# Side chains at the interface of a minibinder and a phosphoribosyltransferase domain protein

The target was a phosphoribosyltransferase domain-containing protein from Phascolarctobacterium succinatutens, or possibly one domain of it: MPTDVLYSALLLYKYEGVFKDALHKIKFEGEAGWLPLLREEAELALPAAKMRWLQQFDLITCVPTASERRKQRGFDVPQELFAGLLEGRSVGMEVLLERVRHTQPLYELKPEERKQELAGCFALLPHAKVRGNHVLLCDDIYTTGSTLAEAAQVLLDAGAARVSALALCAAQANWE

The starting design was a minibinder of 63 residues: MKKREIDFIIIKRKPNGTQEVYKIKIDINGDKVDVKIYDKKGKLIKELTFKNKEDVLDIIFLL

Modelled complex:
């Protein structure tokens, strides 16, 4: 029940084929040239005419990068994927959370182990003001929702009224 | 041929506090947009046809 904390979530594509290959190349091989393709696919799945859906969110943020090496590349993948979603809005993408602890690779862990590993790994930044807001939390890959649930709980504990999520891809188990 | 298939999942909290999971398949073929909506167990619960994809998105968020 990791997603029990979320008000809503939108999962756009299966994590397979070209999406899986492109995300792997971006995240682990530093091939940022794939970002425009994935950004275009996200925009096609969420046409700009969906301004009504976006208007419900007072704040938009991303799950913090899991490693310092992603920051060494000079970008956050979820931020780059969804930057175009915000064009024409008064509310931009903001940094509200930080990752305060490194975790071991989650894909090798059982669901219960993932929850333990993620516990306490995110903290709200001192300047973040989330009380009473509906926050959209963006990520690149959704597996069981444990990472999103942990980040969302931090926002809710800080007084956010609602937290919703958007992910480019969801692992195969979510589609079966 | 100009076919496009879009598959996505919506998780939505209902007013009674429960969460519903919908699996959405959208087939865009020229001017026609066919939408199939399945529950979390894979049962088809709704099938619709539209002339533009903007109309589809309104329905999805009303579920």
């Amino acid at each position: 029940m990791p997603t029990d904390v979320l008000y809503s979530a939108l999962l756009l594509y299966k994590y397979e084929g070209v999406f899986k290959d492109a995300l792997h190349k971006i995240k682990f091989e530093g091939e940022a040239g794939w970002l425009p393709l994935l950004r275009e696919e996200a925009e096609l799945a969420l046409p700009a005419a969906k301004m009504r859906w976006l208007q419900q969110f007072d704040l938009i943020t991303c799950v913090p990068t899991a490693s310092e090496r992603r920051k060494q590349r000079g970008f956050d993948v979820p931020q780059e994927l969804f930057a175009g979603l915000l064009e024409g809005r008064s509310v931009g993408m903001e940094v509200l959370l930080e990752r305060v602890r490194h975790t071991q690779p989650l894909y090798e862990l059982k669901p219960e182990e993932r929850k333990q590993e993620l516990a306490g790994c995110f903290a709200l930044l001192p300047h973040a003001k989330v009380r009473g807001n509906h926050v959209l939390l963006c990520d690149d890959i959704y597996t069981t929702g444990s990472t999103l649930a942990e980040a969302a709980q931090v926002l809710l504990d800080a007084g956010a009224a609602r937290v919703s999520a958007l992910a480019l891809c969801a692992a195969q188990a979510n589609w079966e | 041929m100009k076919k496009r298939e879009i598959d996505f999942i919506i998780i939505k909290r209902k007013p009674n506090g429960t969460q519903e999971v919908y699996k959405i398949k959208i087939d865009i073929n020229g001017d026609k947009v066919d939408v199939k909506i399945y529950d979390k167990k894979g049962k088809l619960i709704k099938e619709l046809t539209f002339k533009n994809k903007e109309d589809v998105l309104d329905i999805i968020f009303l579920l």

Every structure and binding outcome here was predicted by computer, and none was measured.

Let's begin with the site. The binder's first strand ran alongside target residues Y7 to L11, pairing with them through backbone hydrogen bonds. Its second strand reached toward both ends of the target chain, near T3 and W175. Its helix lay against target P47, R52 and W53.

Each variant was made from, and compared with, the best design so far, which I'll call the baseline.

## The strands and their surroundings

The first variant, I to V at position 10, kept its predicted affinity. This residue on the binder's first strand only grazed target A9 and L10, and valine, one carbon smaller, did the same. The extra carbon apparently contributed little, and the starting design remained the baseline.

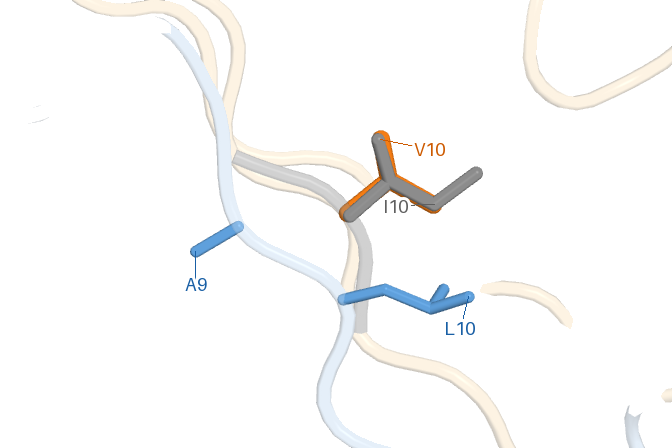
I to V at position 10, with the old side chain in gray, the new one in orange, and target A9 and L10 in blue. The close-ups each come from a single predicted structure, whose polar contacts are dashed; the discussion ignores those that don't recur across predictions.

When R to D at position 13 and K to R at position 23 were applied together, predicted binding went down sharply. Binder R13, on the first strand, had paired with and rested against target Y7 while hydrogen bonding to the backbone of D4 and L6. Binder K23, on the second strand, had bonded to the backbone of target W175 and E176. The variant could not be placed reliably and was dropped. An aspartate near target D4 may have been repelled, although neither change was tested alone.

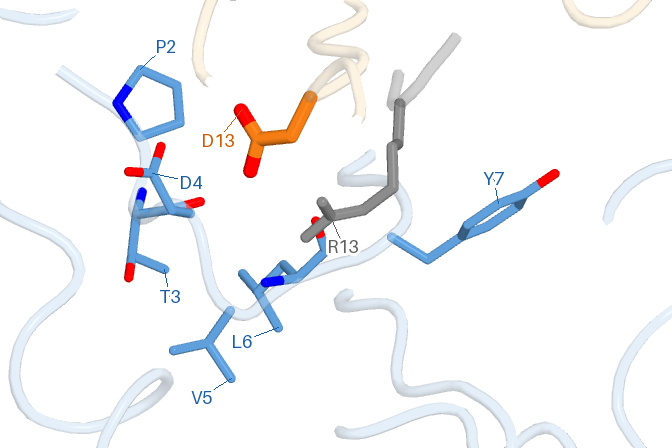
R to D at position 13, beside the target stretch from P2 to Y7.

For F to Y at position 8 with Q to F at position 19, the computed verdict was detrimental. On the first strand, binder F8 had lain against target L10 and L12. On the second, Q19 had hydrogen bonded to target T3 and the backbone of L6. A phenylalanine side chain cannot make such bonds, which offers one explanation, but the new arrangement was uncertain and the tyrosine could also have mattered. Neither change was kept.

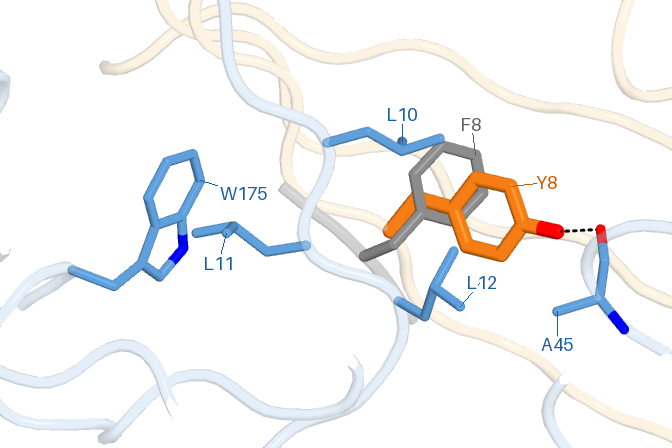
F to Y at position 8, among target L10, L11, L12, A45 and W175.

When M replaced F at position 61, modelled binding held steady. On the binder's helix, the phenylalanine ring had leaned against target W53, which methionine scarcely reached. Binder L57 also lost its contact with target P47. An aromatic ring therefore seemed dispensable at position 61, but the baseline stayed as it was.

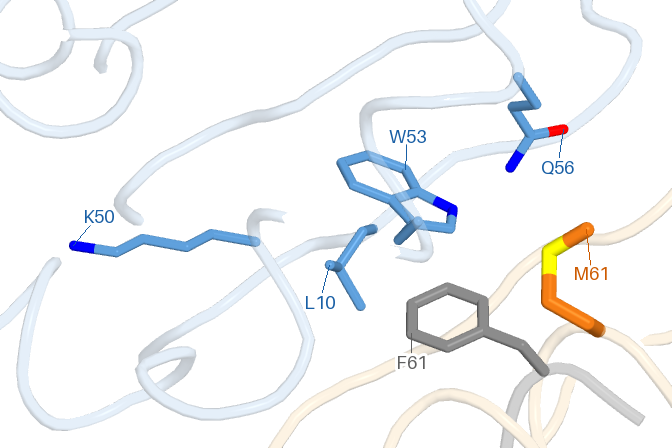
F to M at position 61, with target L10, K50, W53 and Q56.

The outcome of K to N at position 40 was no real change in predicted binding. This lysine sat in a binder loop without a lasting partner on the target, and asparagine merely brushed target E176. There was probably little to lose or gain, and the change was not adopted.

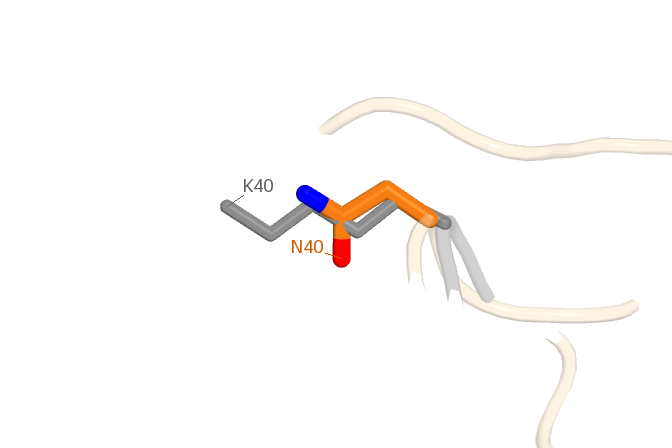
K to N at position 40, with no target residue near enough to be drawn.

The variant with Q to E at position 19 lost predicted affinity and was set aside. Glutamate has nearly the shape of glutamine, but its side chain is negative and cannot donate a hydrogen bond. That would suit the backbone carbonyls of target T3 and L6 poorly, especially with acidic D4 nearby. I can only infer this, because the variant had no dependable bound structure.

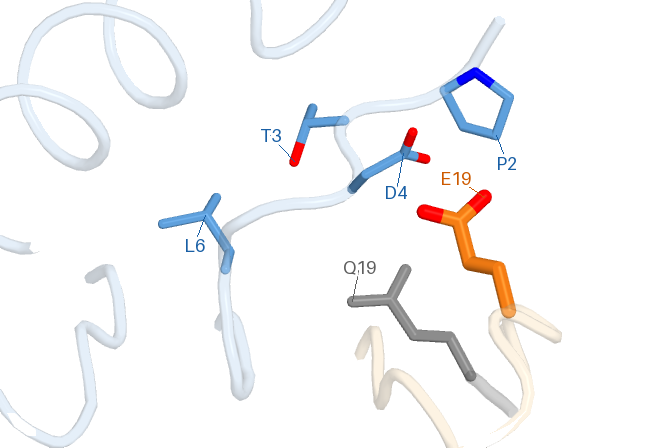
Q to E at position 19, near target P2, T3, D4 and L6.

## The helix and the surface around target P47

With K to M at position 53 and E to D at position 54, predicted binding went up. Neither of the original helix residues had held a steady contact. Now binder M53 lightly touched target L44, A45 and P47, and D54 settled against target K50. On the first strand, binder I6 gained contacts with target Y13 and L44, and binder F8 with target A45.

A nonpolar methionine may have suited that surface better than lysine, or the shorter acid may have fitted more closely. The credit could not be divided, and both changes entered the baseline.

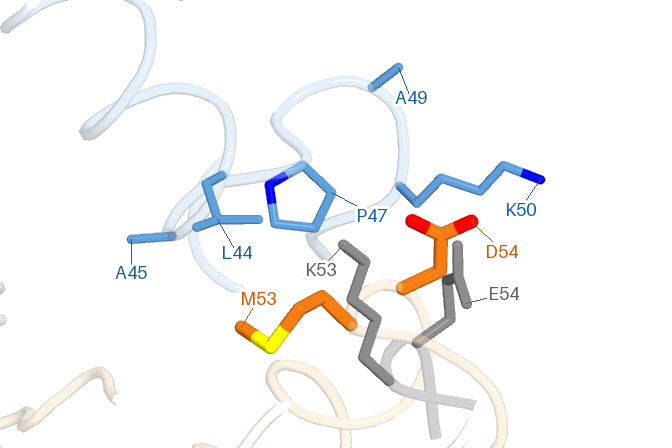
K to M at position 53 and E to D at position 54, with target L44, A45, P47, A49 and K50.

For L to F at position 57, the predicted verdict was strongly beneficial. In the baseline, this helix leucine had rested on target M51. Phenylalanine instead reached target L10, L46, P47, A49, K50 and W53, suggesting that its broad ring filled a largely hydrophobic hollow that leucine could not span.

The rest of the interface adjusted too. Binder D7 gained backbone hydrogen bonds with target L12 and Y13 and a contact with K14. Binder D54 left target K50, and binder D58 lost its packing against target R52 and its bond to that residue's backbone. This variant became the baseline.

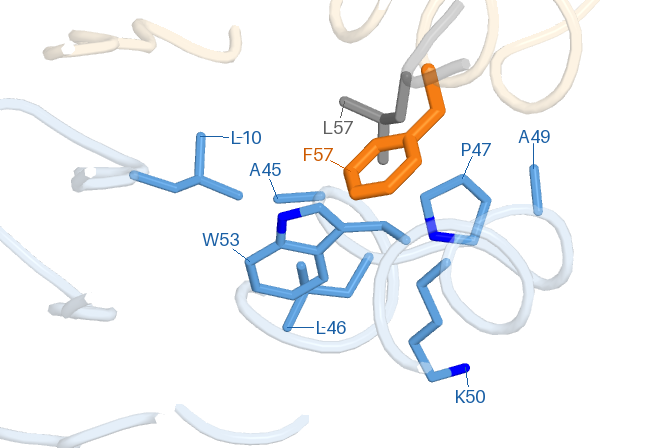
L to F at position 57, among target L10, L46, P47, A49, K50 and W53.

When I to V at position 28 and F to K at position 61 were introduced, modelled binding declined steeply. Binder I28, on the second strand, had touched target L44, and valine no longer did so reliably. Lysine hardly reached target W53. Binder I6 also lost target L44, and binder D7 lost its backbone bonds to target L12 and Y13. Thinner packing around L44 or a positive charge near target R52 could have been responsible, and both changes were discarded.

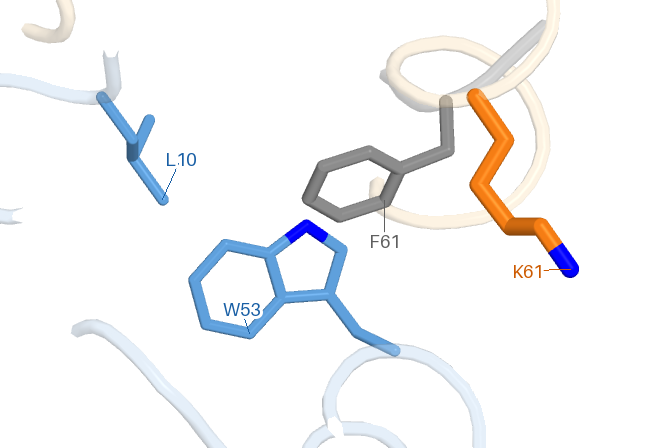
F to K at position 61, with target L10 and W53.

The outcome of I to V at position 10 with F to H at position 61 was essentially unchanged predicted binding. Valine loosened the contact that binder I10 now made with target L10, while histidine lay against target W53 as phenylalanine had. Position 61 thus appeared to accept a more polar ring. The baseline stood.

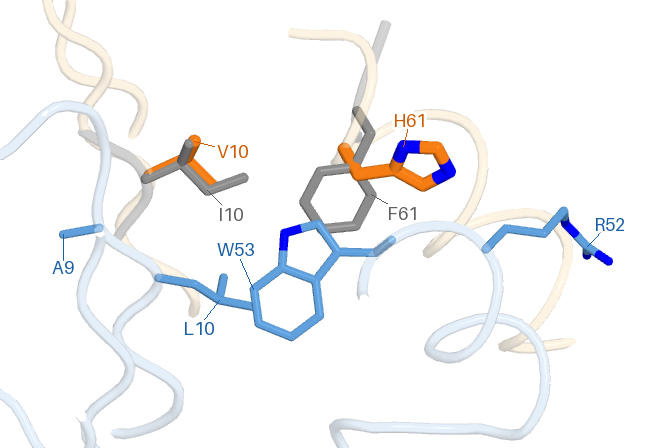
I to V at position 10 and F to H at position 61, with target A9, L10, R52 and W53.

## Polar contacts on the strands and helix

The variant with Q to H at position 19 retained its predicted affinity and was not carried forward. Histidine preserved a hydrogen bond to the backbone of target T3, gave up the one to its side chain, and leaned on target D4. Unlike glutamate or phenylalanine, histidine has a side chain that can donate a hydrogen bond, which may be why it could stand in for glutamine.

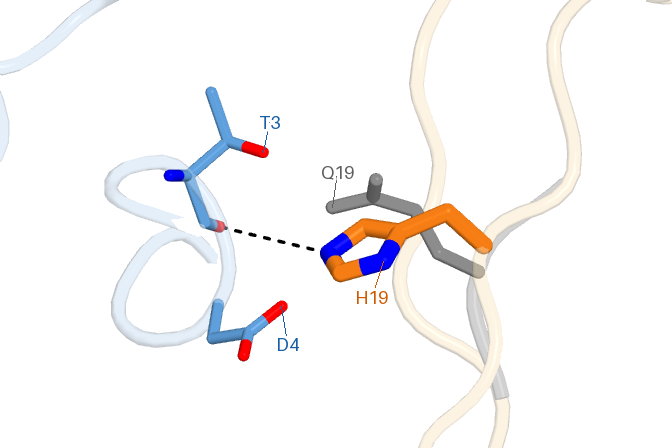
Q to H at position 19, beside target T3 and D4.

Once D to S at position 54 was applied, predicted binding fell a long way. In the baseline, binder D54 nestled against target P47 and A49 and hydrogen bonded to the backbone of A48 and A49. Serine kept only a glancing contact with P47. Binder F57 also lost target A49, and binder D7 lost contacts with target L12 and K14. A carboxylate is a good acceptor for backbone NH groups at the start of a helix, and serine was probably a poor substitute. Aspartate stayed.

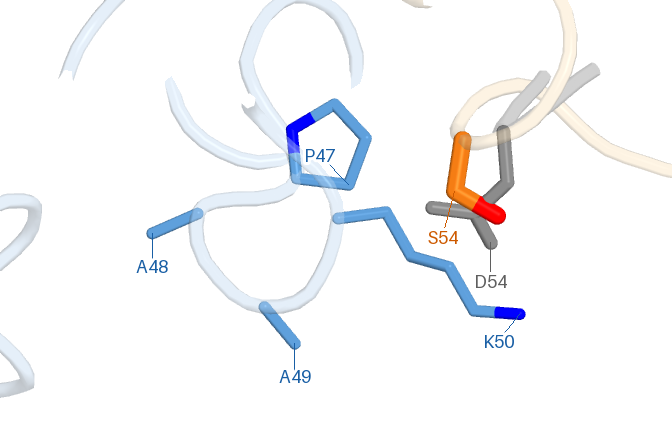
D to S at position 54, with target P47, A48, A49 and K50.

For E to R at position 5 with R to M at position 13, the computed verdict was inconsequential. Either residue at binder position 5 only skimmed target Y13. Methionine at 13 lost the hydrogen bond to target D4 but kept both the backbone pairing and the packing with Y7. A long neutral side chain seemed sufficient there, at least in this combination, and the baseline was unchanged.

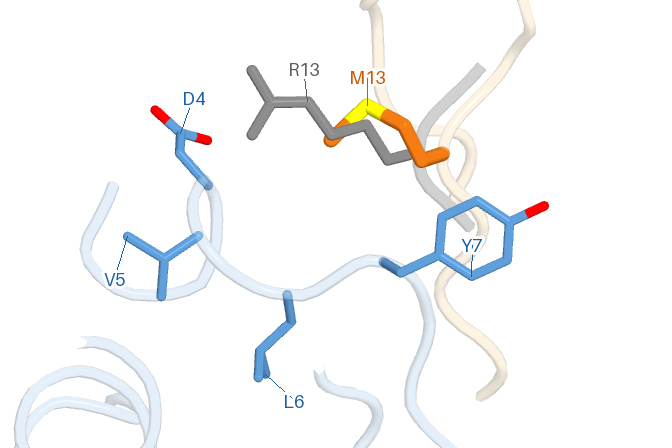
R to M at position 13, with target D4, V5, L6 and Y7.

When D to F at position 54 and D to L at position 58 were introduced, predicted binding declined severely. These changes removed the aspartate that bonded to the backbone of target A48 and A49, along with the one that formed a salt bridge to target R52. No trustworthy placement emerged, and the variant was dropped. Given the serine result, losing binder D54 was a plausible cause, though the role of D58 remained unresolved.

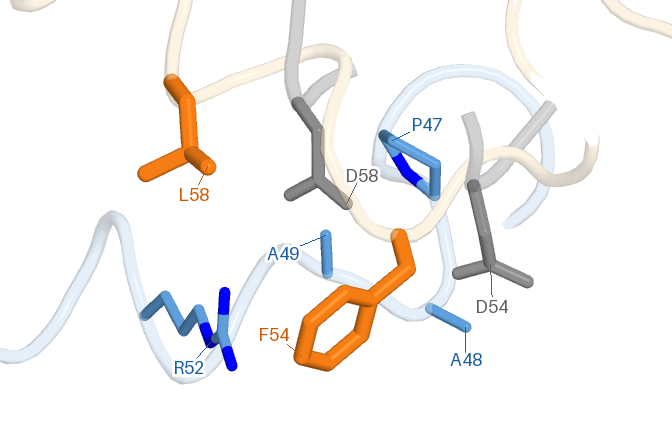
D to F at position 54 and D to L at position 58, with target P47, A48, A49 and R52.

## Along the first strand

The outcome of E to R at position 5, this time alone, was no appreciable shift in modelled binding. Both side chains made only faint contact with target Y13, so the charge at this peripheral position seemed to matter little. The baseline kept its glutamate.

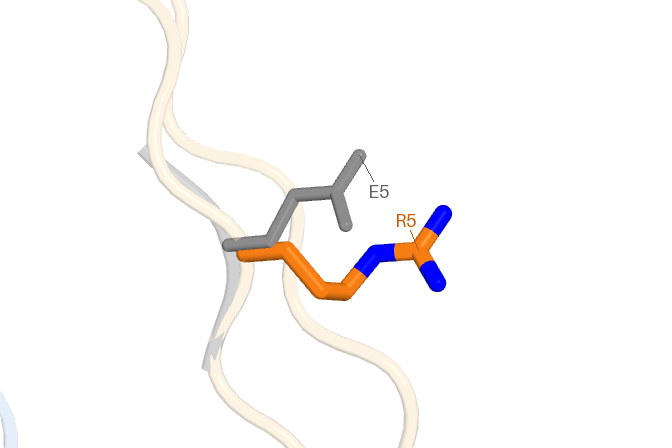
E to R at position 5, with no target residue close enough to appear.

The variant with I to E at position 11 and R to E at position 13 lost much of its predicted affinity. The original residues had paired with and lain against target A9 and Y7, respectively, and the variant's position on the target was uncertain. Both variants with an acid at 13 fared badly, consistent with repulsion from target D4. Each carried another change, however, and here a charge against nonpolar A9 could have been costly too. Neither glutamate was kept.

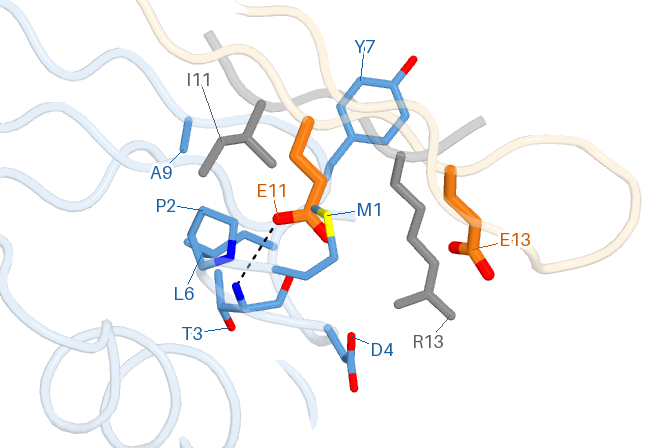
I to E at position 11 and R to E at position 13, with target residues including D4, L6, Y7 and A9.

With F to V at position 8 and I to W at position 9, predicted binding dropped heavily. Binder F8 had contacted target L10, L12 and A45, whereas valine only grazed L10 through L12. Tryptophan at 9 kept the backbone bond to target L11 and the contacts with L11 and W175, but lost N174. Binder D54 also slipped off target P47. The bulky tryptophan may have fitted poorly, or valine may have been too short, and the pair was rejected.

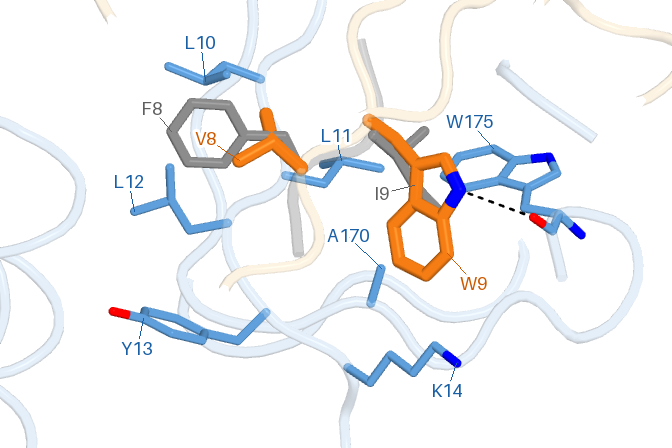
F to V at position 8 and I to W at position 9, with target L10 through K14, A170 and W175.

For F to Q at position 8 with F to Q at position 61, the predicted verdict was beneficial, and both changes were kept. Binder Q61 stayed against target W53 and added a hydrogen bond to it, while binder Q19 regained its bond to the backbone of target L6. Binder Q8 retained target L12 but gave up L10 and A45, and binder D7 lost its backbone bonds to target L12 and Y13. The new bond to W53 may have helped, but neither glutamine was tested alone, and these mixed contacts did not fully explain the gain.

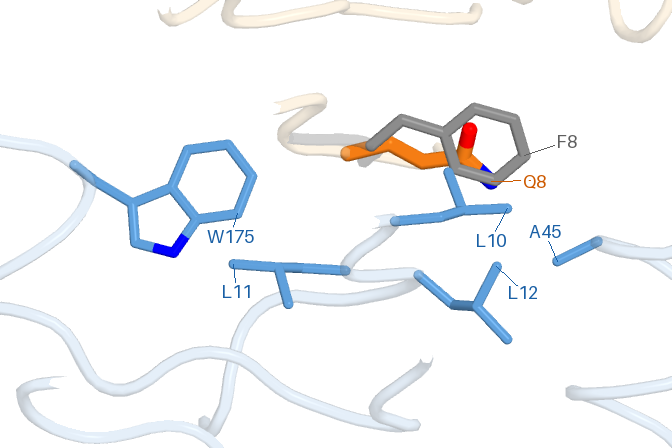
F to Q at position 8, among target L10, L11, L12, A45 and W175.

## The whole interface

That last variant was the best overall, with far better predicted binding than the start. It carried F to Q at position 8, K to M at 53, E to D at 54, L to F at 57 and F to Q at 61.

Its sequence was: MKKREIDQIIIKRKPNGTQEVYKIKIDINGDKVDVKIYDKKGKLIKELTFKNMDDVFDIIQLL

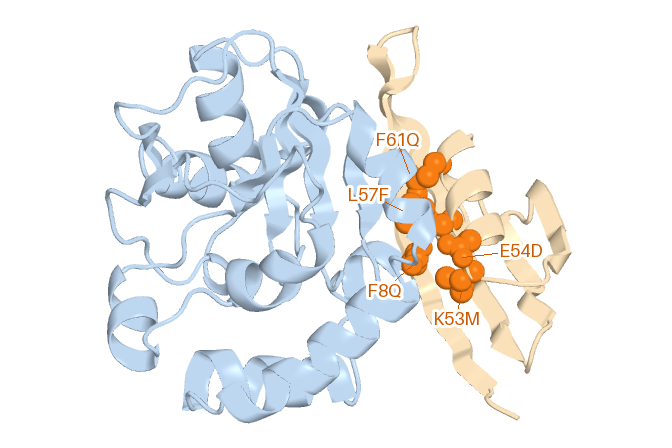
The final complex, with the target in pale blue, the binder in pale orange, and side chains that differ from the start as orange spheres.

So what did this target want from a binder? The predictions favored a strand paired with target Y7, A9 and L11 through binder positions 13, 11 and 9, with isoleucine retained at 9 and 11 and a long side chain, arginine or methionine, at 13. Nearby, they favored a hydrogen bond donor at 19, either glutamine or histidine.

On the binder's helix, the clearest preferences were phenylalanine at 57, between target L10, P47 and W53, and aspartate at 54, facing the backbone of target A48 and A49. Position 61 accepted several uncharged side chains, and glutamines at 8 and 61 were favored as a pair. Positions 5, 10 and 40 were indifferent to the changes tried.

The predictions argued against glutamate at 19 and against giving up the aspartate at 54. With less certainty, because the changes came in pairs, they also discouraged acids at 11 and 13, valine at 8 with tryptophan at 9, and valine at 28 with lysine at 61.